A minibinder for the UPF0125 protein DEO98_04195

The starting design was an 82-residue helical minibinder that rested mainly on its second helix against the target, the UPF0125 protein DEO98_04195 from Legionellales. Every structure and binding effect described here was predicted by computation, not measured.

Target sequence: MHFVCALRNSMVKIEIAYVAQNQAYFYQILELPVNTTVEQALELSDIYCNFPETKTLTVGIFAKAVSRTQLLVTGDRIELYRPLTLNPKDRRKLLSKSSKKA

Starting binder sequence: DELEDLREFIRELSKELGKKGSPEKKIFFEELSQLLFNGYIEEVYKLAKKMIKKYPSEFKKVYEKISKNPYLKEIYEKVLNQ

The two are predicted to dock like this:
């Protein structure tokens, strides 16, 4: 409670979430000054120490890739995307269906 | 734009499925986000339908919130029709 910023407009509250290949789950909530970037939040978190492979992964917010220099707003959920290992057959089926016209 | 509407749908889902202490929900949500990020739109709809069946109370809350937006309501109905 005493660590809550007295001026709520000067802080952002964000989440960082990542699921490793072995299903180890990383989740951290940070309250950071306004003008904090995605990159700065990741560096201030424990994610790089616990999951060093995340240093090279694409980052995003709600399934949209973002620049690591993007400024955070309250409610942002930083996600790190592992490469997907879908079967090639299933990927071809999915792409074919998504190209169909109604 | 369907892609942007899906991203906003996912944003609303994260508010209900991203609650603390629920790693199973977070694993499903992360998979959904990865599929959409990679452009597998059909699989996004299929997985979202499976998630509705697993988390009916949470999705009911999401529907109540998004049904005020006709574009997001249309997305939800497409999920139901998978």

Along helix 2, the binder's K26, I27, F29 and E30 lay against target strands bearing V19, Y25, Y27 and R77. Farther on, S33, Q34, L36, F37 and N38 met the target's loops around T58, A63, A65, Y81 and L84. Helix 1 added R7 against target K64, and R11 and S14 against target F62. Beyond helix 2, Y40 reached target L84 and L86, and E42 reached target K97. Each round altered the best design so far, called the reference, and was compared with it.

Round 1. E42Q left predicted binding essentially unchanged. In helix 3, glutamate had rested against target K97, whereas the neutral glutamine found no lasting partner. Elsewhere, binder S33 gained a hydrogen bond to target E79. Either the lysine contact was worth little or the new bond offset its loss. The starting design remained the reference.

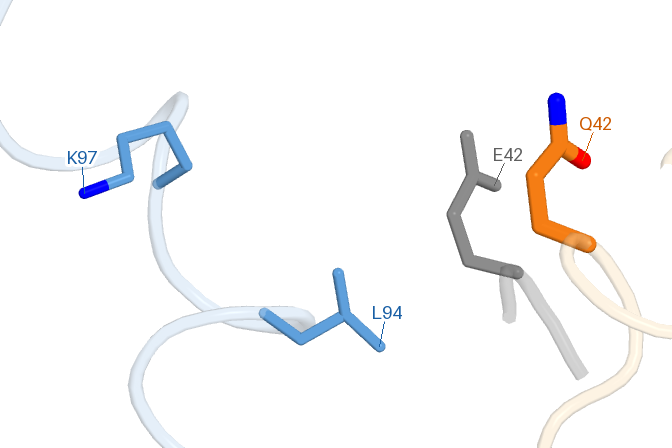
E42Q is shown near target L94 and K97, with the old side chain in gray, the new one in orange and target residues in blue. Only one of the repeated predictions is pictured each time, with dashes for its possible hydrogen bonds; the text counts only contacts that most of the models share.

Round 2. E4A/F29R/Q34H/F37L made predicted binding much weaker, and the set was dropped. E4 had made no steady contact, but F29 had lain against target R77, Q34 against target Y81 and L84, and F37 against target T58, A65 and Y81. The variant could not be placed reliably on the target. Putting an arginine near R77 may have caused repulsion, although no single substitution could be blamed.

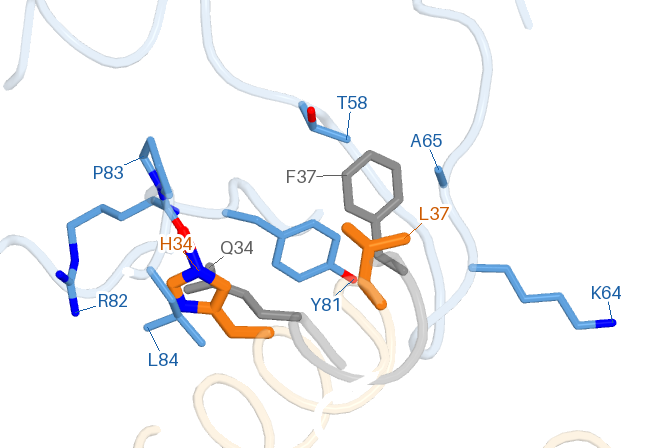
Q34H and F37L are shown with target T58, A65, Y81 and L84.

Round 3. With R7W, predicted affinity decreased sharply. The helix 1 arginine had lain alongside target K64, and with tryptophan there the binding position became uncertain. A rigid, bulky ring may fit poorly beside this loop, where a slender, flexible side chain could adapt. Arginine was retained.

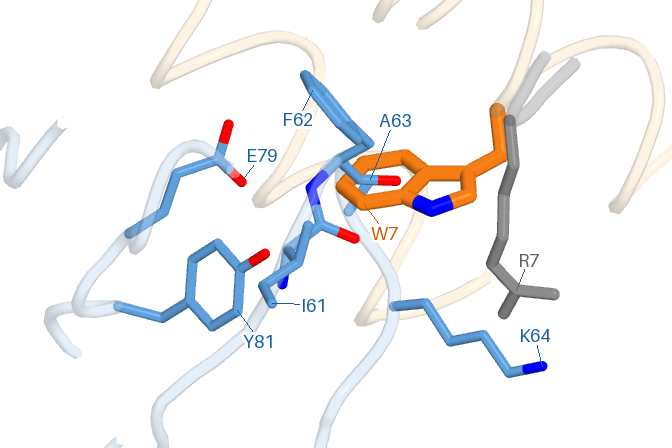
R7W, laid onto the earlier design's pose, is shown near target F62, A63 and K64.

Round 4. E30Y was predicted to strengthen binding greatly. In helix 2, glutamate had touched only target V19. Tyrosine spread across target A17, Y18 and V19 and formed a hydrogen bond to the backbone of target L80. Binder S33 also gained hydrogen bonds to target R77 and E79, while F29 lost its packing against R77. The benefit probably came from covering a largely nonpolar patch with a ring in place of a charge, which is costly to shield from water. This variant became the reference.

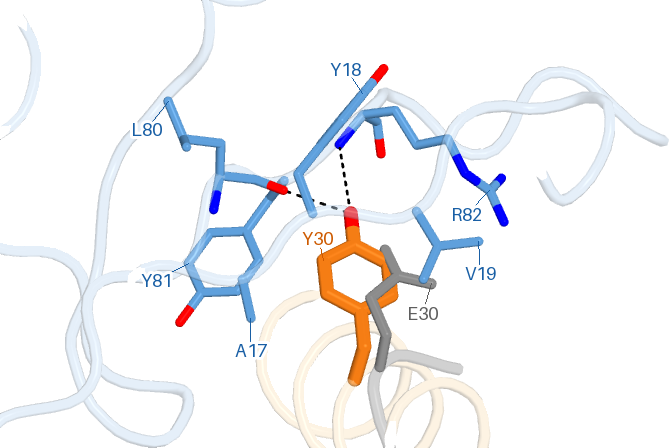
E30Y is shown with target A17, Y18, V19 and L80.

Round 5. Y30M produced no clear change in predicted affinity. The binder shifted, and methionine covered the same target A17, Y18 and V19 while also reaching target E79 and Y81. It did so without the hydrogen bond to L80, suggesting that nonpolar coverage was the main requirement at this position. Tyrosine stayed in the reference.

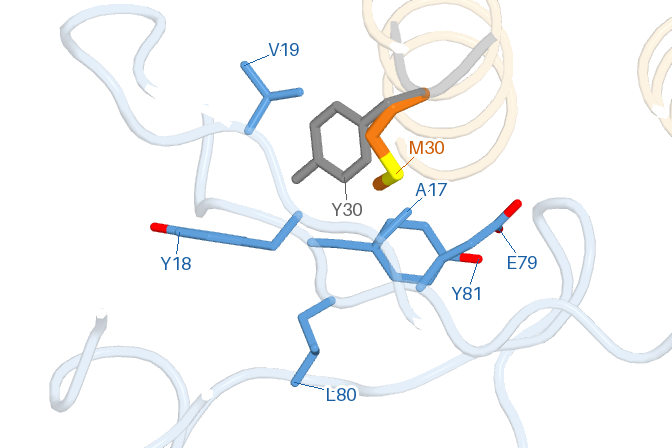
Y30M is shown with target A17, Y18, V19, E79 and Y81, with the old binder laid onto the new pose.

Round 6. Under I27L/L35V/L36I/F37Y, the modelled interface deteriorated severely. Binder L27 and I36 preserved the contacts with target Y25 and A63, respectively, and V35 only grazed target L84. Y37 kept target T58 and Y81 but lost A63 and A65, and binder R7 lost a hydrogen bond to the A63 backbone. A new salt bridge from binder K26 to target E15 did not compensate. The added hydroxyl may have suited the site poorly, or the β-branched valine and isoleucine may have destabilized helix 2. These causes were not separated, and the set was discarded.

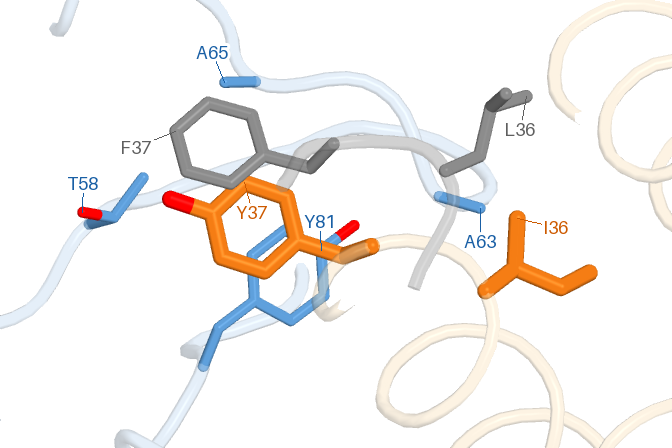
F37Y and L36I are shown with target T58, A63, A65 and Y81.

Round 7. R11W was predicted to weaken binding. Tryptophan lay against target F62 as arginine had, but binder R7 lost its packing on target A63, and binder S14 lost a hydrogen bond to target R77. The large ring may have disturbed the seating of helix 1, at the expense of its neighbours. The substitution was not kept.

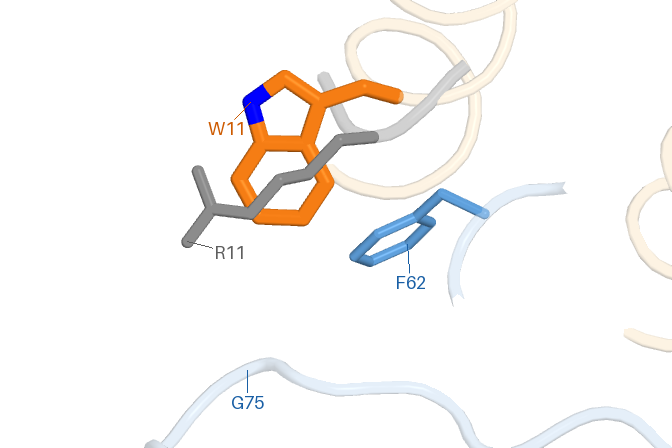
R11W is shown with target F62 and G75.

Round 8. With N38Y, the modelled interface improved. Asparagine, at the end of helix 2, had contacted target L84. Tyrosine retained that contact and was long enough to hydrogen-bond to the backbone of target R82, plausibly fastening the helix to this loop. The binder also shifted, so that its E31 formed a salt bridge with target R91 and its Y40 met target P88. Less favorably, binder Q34 left target L84, and binder K46 approached the like-charged target R92. The variant became the new reference.

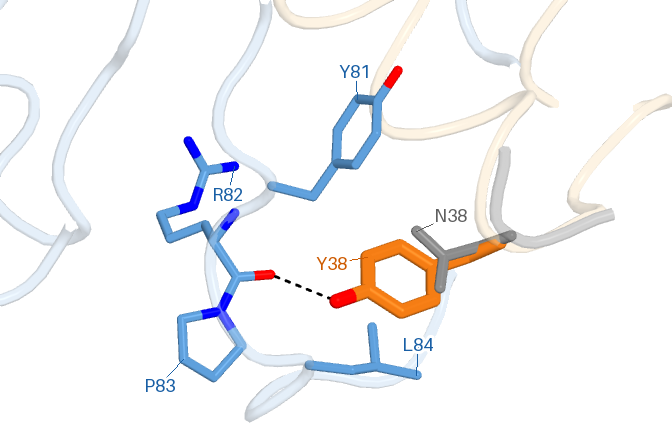
N38Y is shown with target Y81, R82, P83 and L84.

Round 9. Predicted binding was about the same after K50H. The helix 3 lysine had only brushed target L95 and S96, and histidine made no steady contact. The close approach of binder K46 to target R92 disappeared, as did hydrogen bonds from binder R7 to the target A63 backbone and from the binder F29 backbone to target R77. These changes had no evident net effect, and lysine was retained.

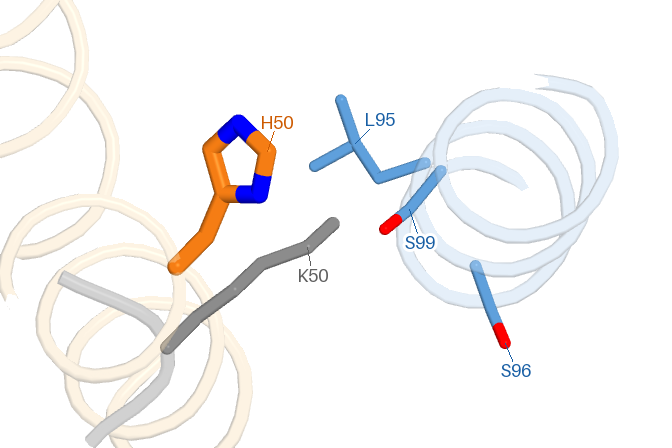
K50H is shown near target L95, S96 and S99.

Round 10. R11K/F29L/E31R/Q34Y increased predicted affinity. K11 still lay against target F62, and L29 kept the backbone hydrogen bond to target R77. Position 31 exchanged salt bridges with target R82 and R91 for a hydrogen bond to target Q23. Like the glutamine before it, Y34 contacted target Y81 and R82 and bonded to the R82 backbone, though its ring may have offered a broader surface. As the binder shifted, its Y40 left target P88 and its K46 moved away from target R92. The contacts did not single out a cause, and all four substitutions passed into the reference together.

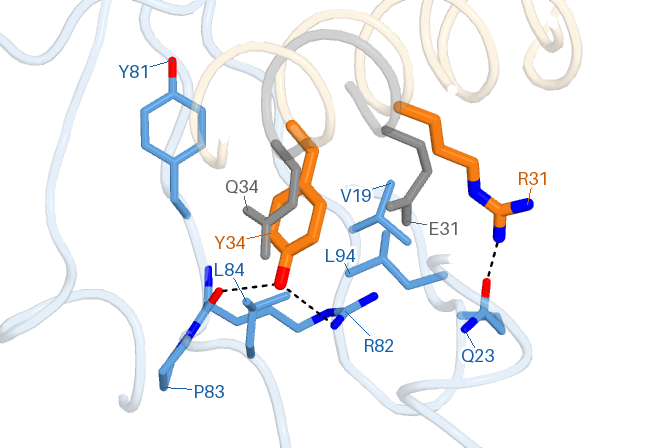
Q34Y and E31R are shown with target Q23, Y81 and R82.

Round 11. Predicted binding became far weaker with K11L/K26M/I27M/F37G. Binder L11 still met target F62 and M27 still met target V19 and Y25, but M26 kept target Y27 while losing Y25. Position 37 changed most: phenylalanine had spanned target T58, A63, A65 and Y81, whereas glycine scarcely reached A63. The binder L29 backbone also lost its bond to target R77. Glycine, which empties the site and tends to loosen helices, was the likeliest cause, but it was not tested alone. The reference stood.

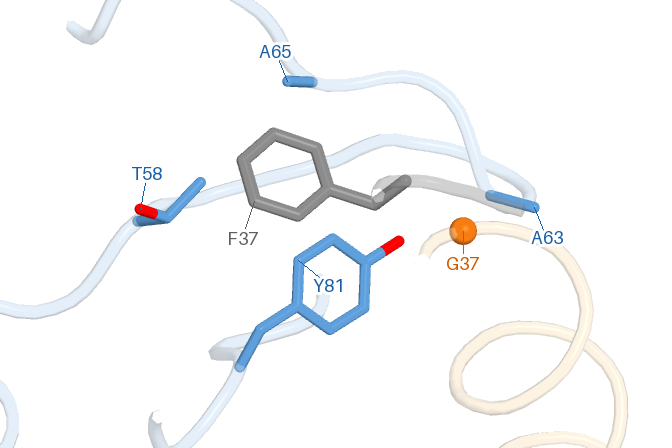
F37G is shown with target T58, A63, A65 and Y81.

Round 12. K19E had no appreciable effect on predicted affinity. The helix 1 lysine had lacked a steady partner, while glutamate formed a salt bridge with target K13 and touched target I29. Ion pairs at the rim of an interface often barely repay the loss of their surrounding water, which may explain the result. Lysine was kept.

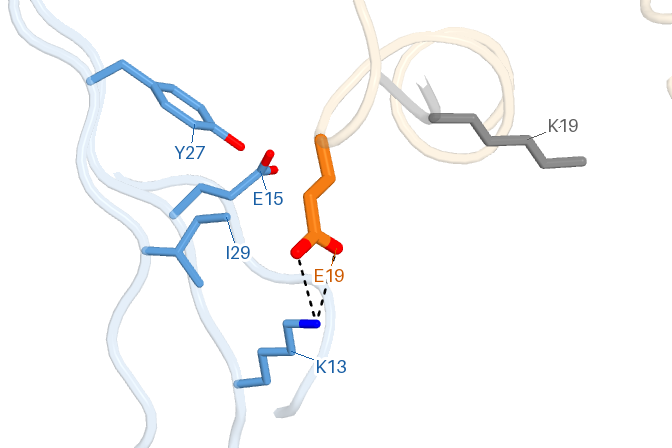
K19E is shown with target K13 and I29, with the old binder laid onto the new pose.

Round 13. After E43D, the modelled interface neither improved nor deteriorated. Glutamate in helix 3 had grazed target L94, and the shorter aspartate rested against target L95. Neither acid was a natural partner for these leucines of the target's helix, so the exchange probably mattered little. It was not carried forward.

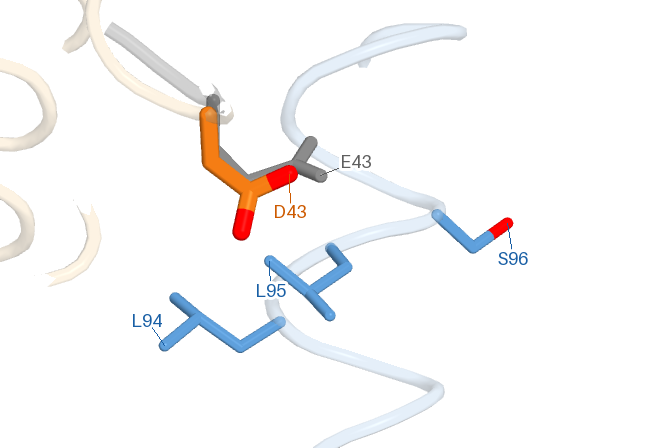
E43D is shown near target L94, L95 and S96.

Round 14. Y40R left predicted binding comparable to that of the reference. In the loop after helix 2, tyrosine had lain against target L84 and L94. Arginine instead formed a salt bridge with target D90, and binder Y34 gained a hydrogen bond to the target P83 backbone. The polar gains apparently balanced the lost nonpolar packing, and tyrosine remained.

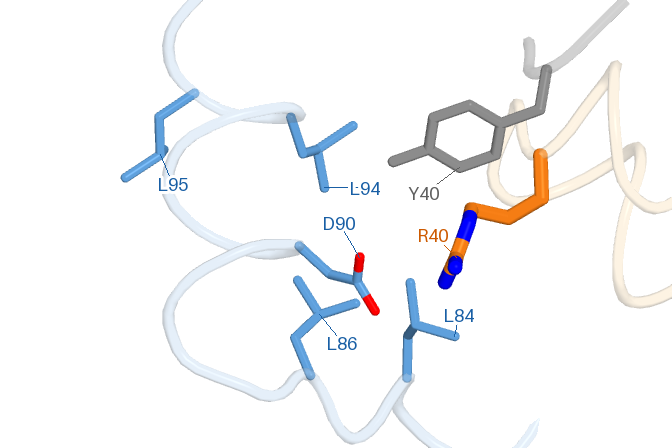
Y40R is shown with target L84, D90 and L94.

Round 15. F37L, this time alone, was predicted neither to strengthen nor to weaken binding. Leucine gave up target T58 and A63 but held A65 and Y81, so a medium-sized hydrophobic side chain seemed sufficient. This made F37L a less likely sole cause of the loss in round 2, although the surrounding sequence had since changed. Phenylalanine was retained.

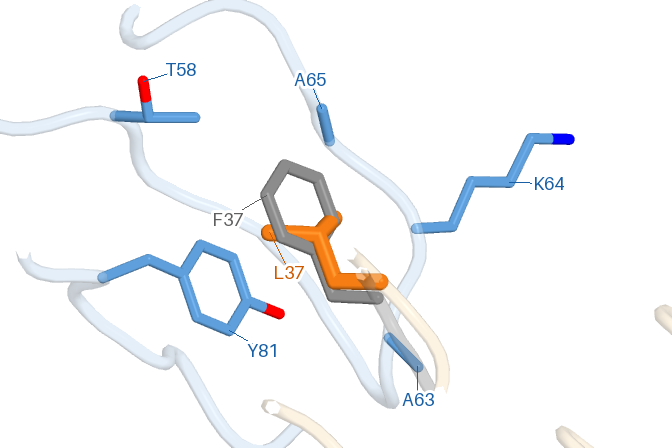
F37L is shown with target T58, A63, A65 and Y81.

Round 16. With Y34W, predicted affinity held level. Tryptophan preserved the contacts with target Y81 and R82, including the backbone hydrogen bond, and extended to target L84. Binder Y30 gained contacts with target L80 and the R82 backbone, but binder F37 lost target A63 and A65. The larger ring seemed to redistribute the packing without net benefit, and the reference kept tyrosine.

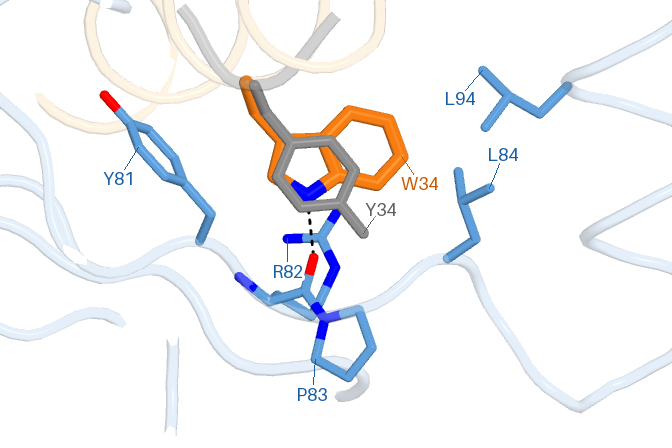
Y34W is shown with target Y81, R82, P83 and L84.

Round 17. K50R made no real difference to predicted binding. Neither lysine nor arginine engaged the target steadily. Together with the histidine of round 9, this suggested that position 50 lay outside the working interface. The reference was unchanged.

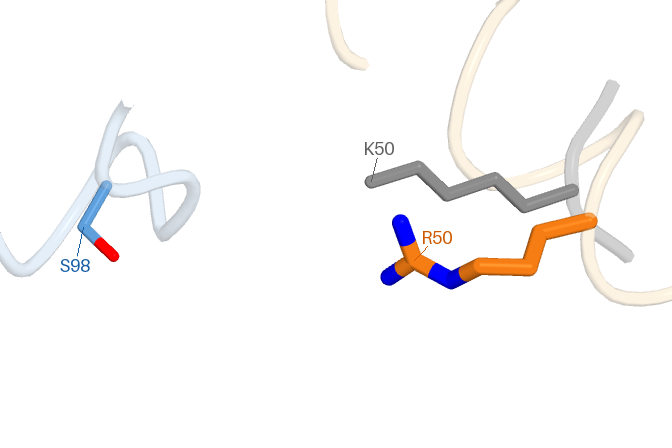
K50R is shown with target S98.

Round 18. F37W left the modelled interface about as good as before. Tryptophan contacted target T58, A65 and Y81 but not A63. The site thus accepted leucine, phenylalanine and tryptophan, and apparently offered no reward for extra bulk. Phenylalanine again stayed.

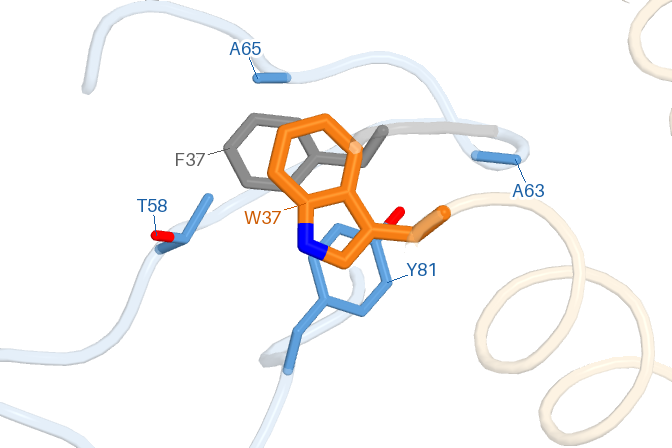
F37W is shown with target T58, A63, A65 and Y81.

Round 19. K11P/Y34Q/Y38F/Y40E lowered predicted affinity greatly. P11 still touched target F62, but proline tends to disrupt a helix, and binder R7 lost its packing on target A63. Q34 kept the hydrogen bond to the target R82 backbone but left target Y81. F38 packed along target Y81 to L84 yet had no hydroxyl to bond to R82. E40 lost target L94 and hardly reached L84. In addition, binder R31 came close to the like-charged target R82, and the binder L29 backbone lost its bond to target R77. Several of these changes could have contributed, and the set was discarded.

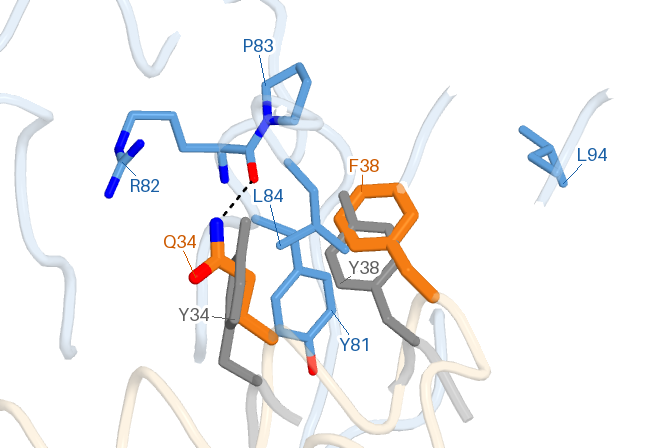
Y38F and Y34Q are shown with target Y81, R82, P83 and L84.

The best design overall was the reference established in round 10, which carried R11K/F29L/E30Y/E31R/Q34Y/N38Y. Its interface was modelled with confidence, and its predicted binding was much stronger than that of the starting design.

Final binder sequence: DELEDLREFIKELSKELGKKGSPEKKIFLYRLSYLLFYGYIEEVYKLAKKMIKKYPSEFKKVYEKISKNPYLKEIYEKVLNQ

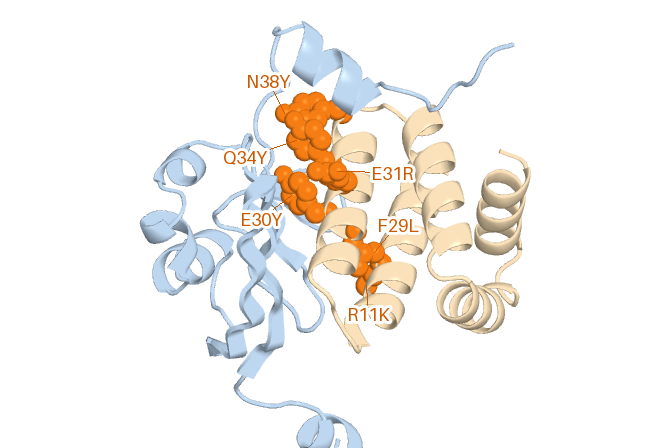
The whole final complex is shown with the target in pale blue, the binder in pale orange and the side chains that differ from the start as orange spheres.

For this target, the predictions favored an interface carried by binder positions 30, 34, 37 and 38 on helix 2. Position 30 did best with a large uncharged side chain, tyrosine or methionine, over target A17, Y18 and V19. Position 38 favored tyrosine over asparagine, packing against target P83 and L84 and bonding to the R82 backbone. Position 34 accepted tyrosine or tryptophan against target Y81 and R82, although the advantage over glutamine was never isolated. Position 37 suited leucine, phenylalanine or tryptophan against target A65 and Y81. Around this core, binder S33 bonded to target R77 and E79, while helix 1 fared best with long, flexible side chains: arginine at 7 beside target A63 and K64, and lysine or arginine at 11 against target F62.

The predictions argued against glutamate at binder position 30 and tryptophan at 7 or 11. Glycine or tyrosine at 37, proline at 11 and arginine at 29 were also suspect, though each appeared only alongside other substitutions. New salt bridges from positions 19 and 40, and substitutions in helix 3, brought no predicted gain. What the models rewarded most clearly was covering the target's nonpolar strand surface and fitting closely against its Y81 to L84 loop.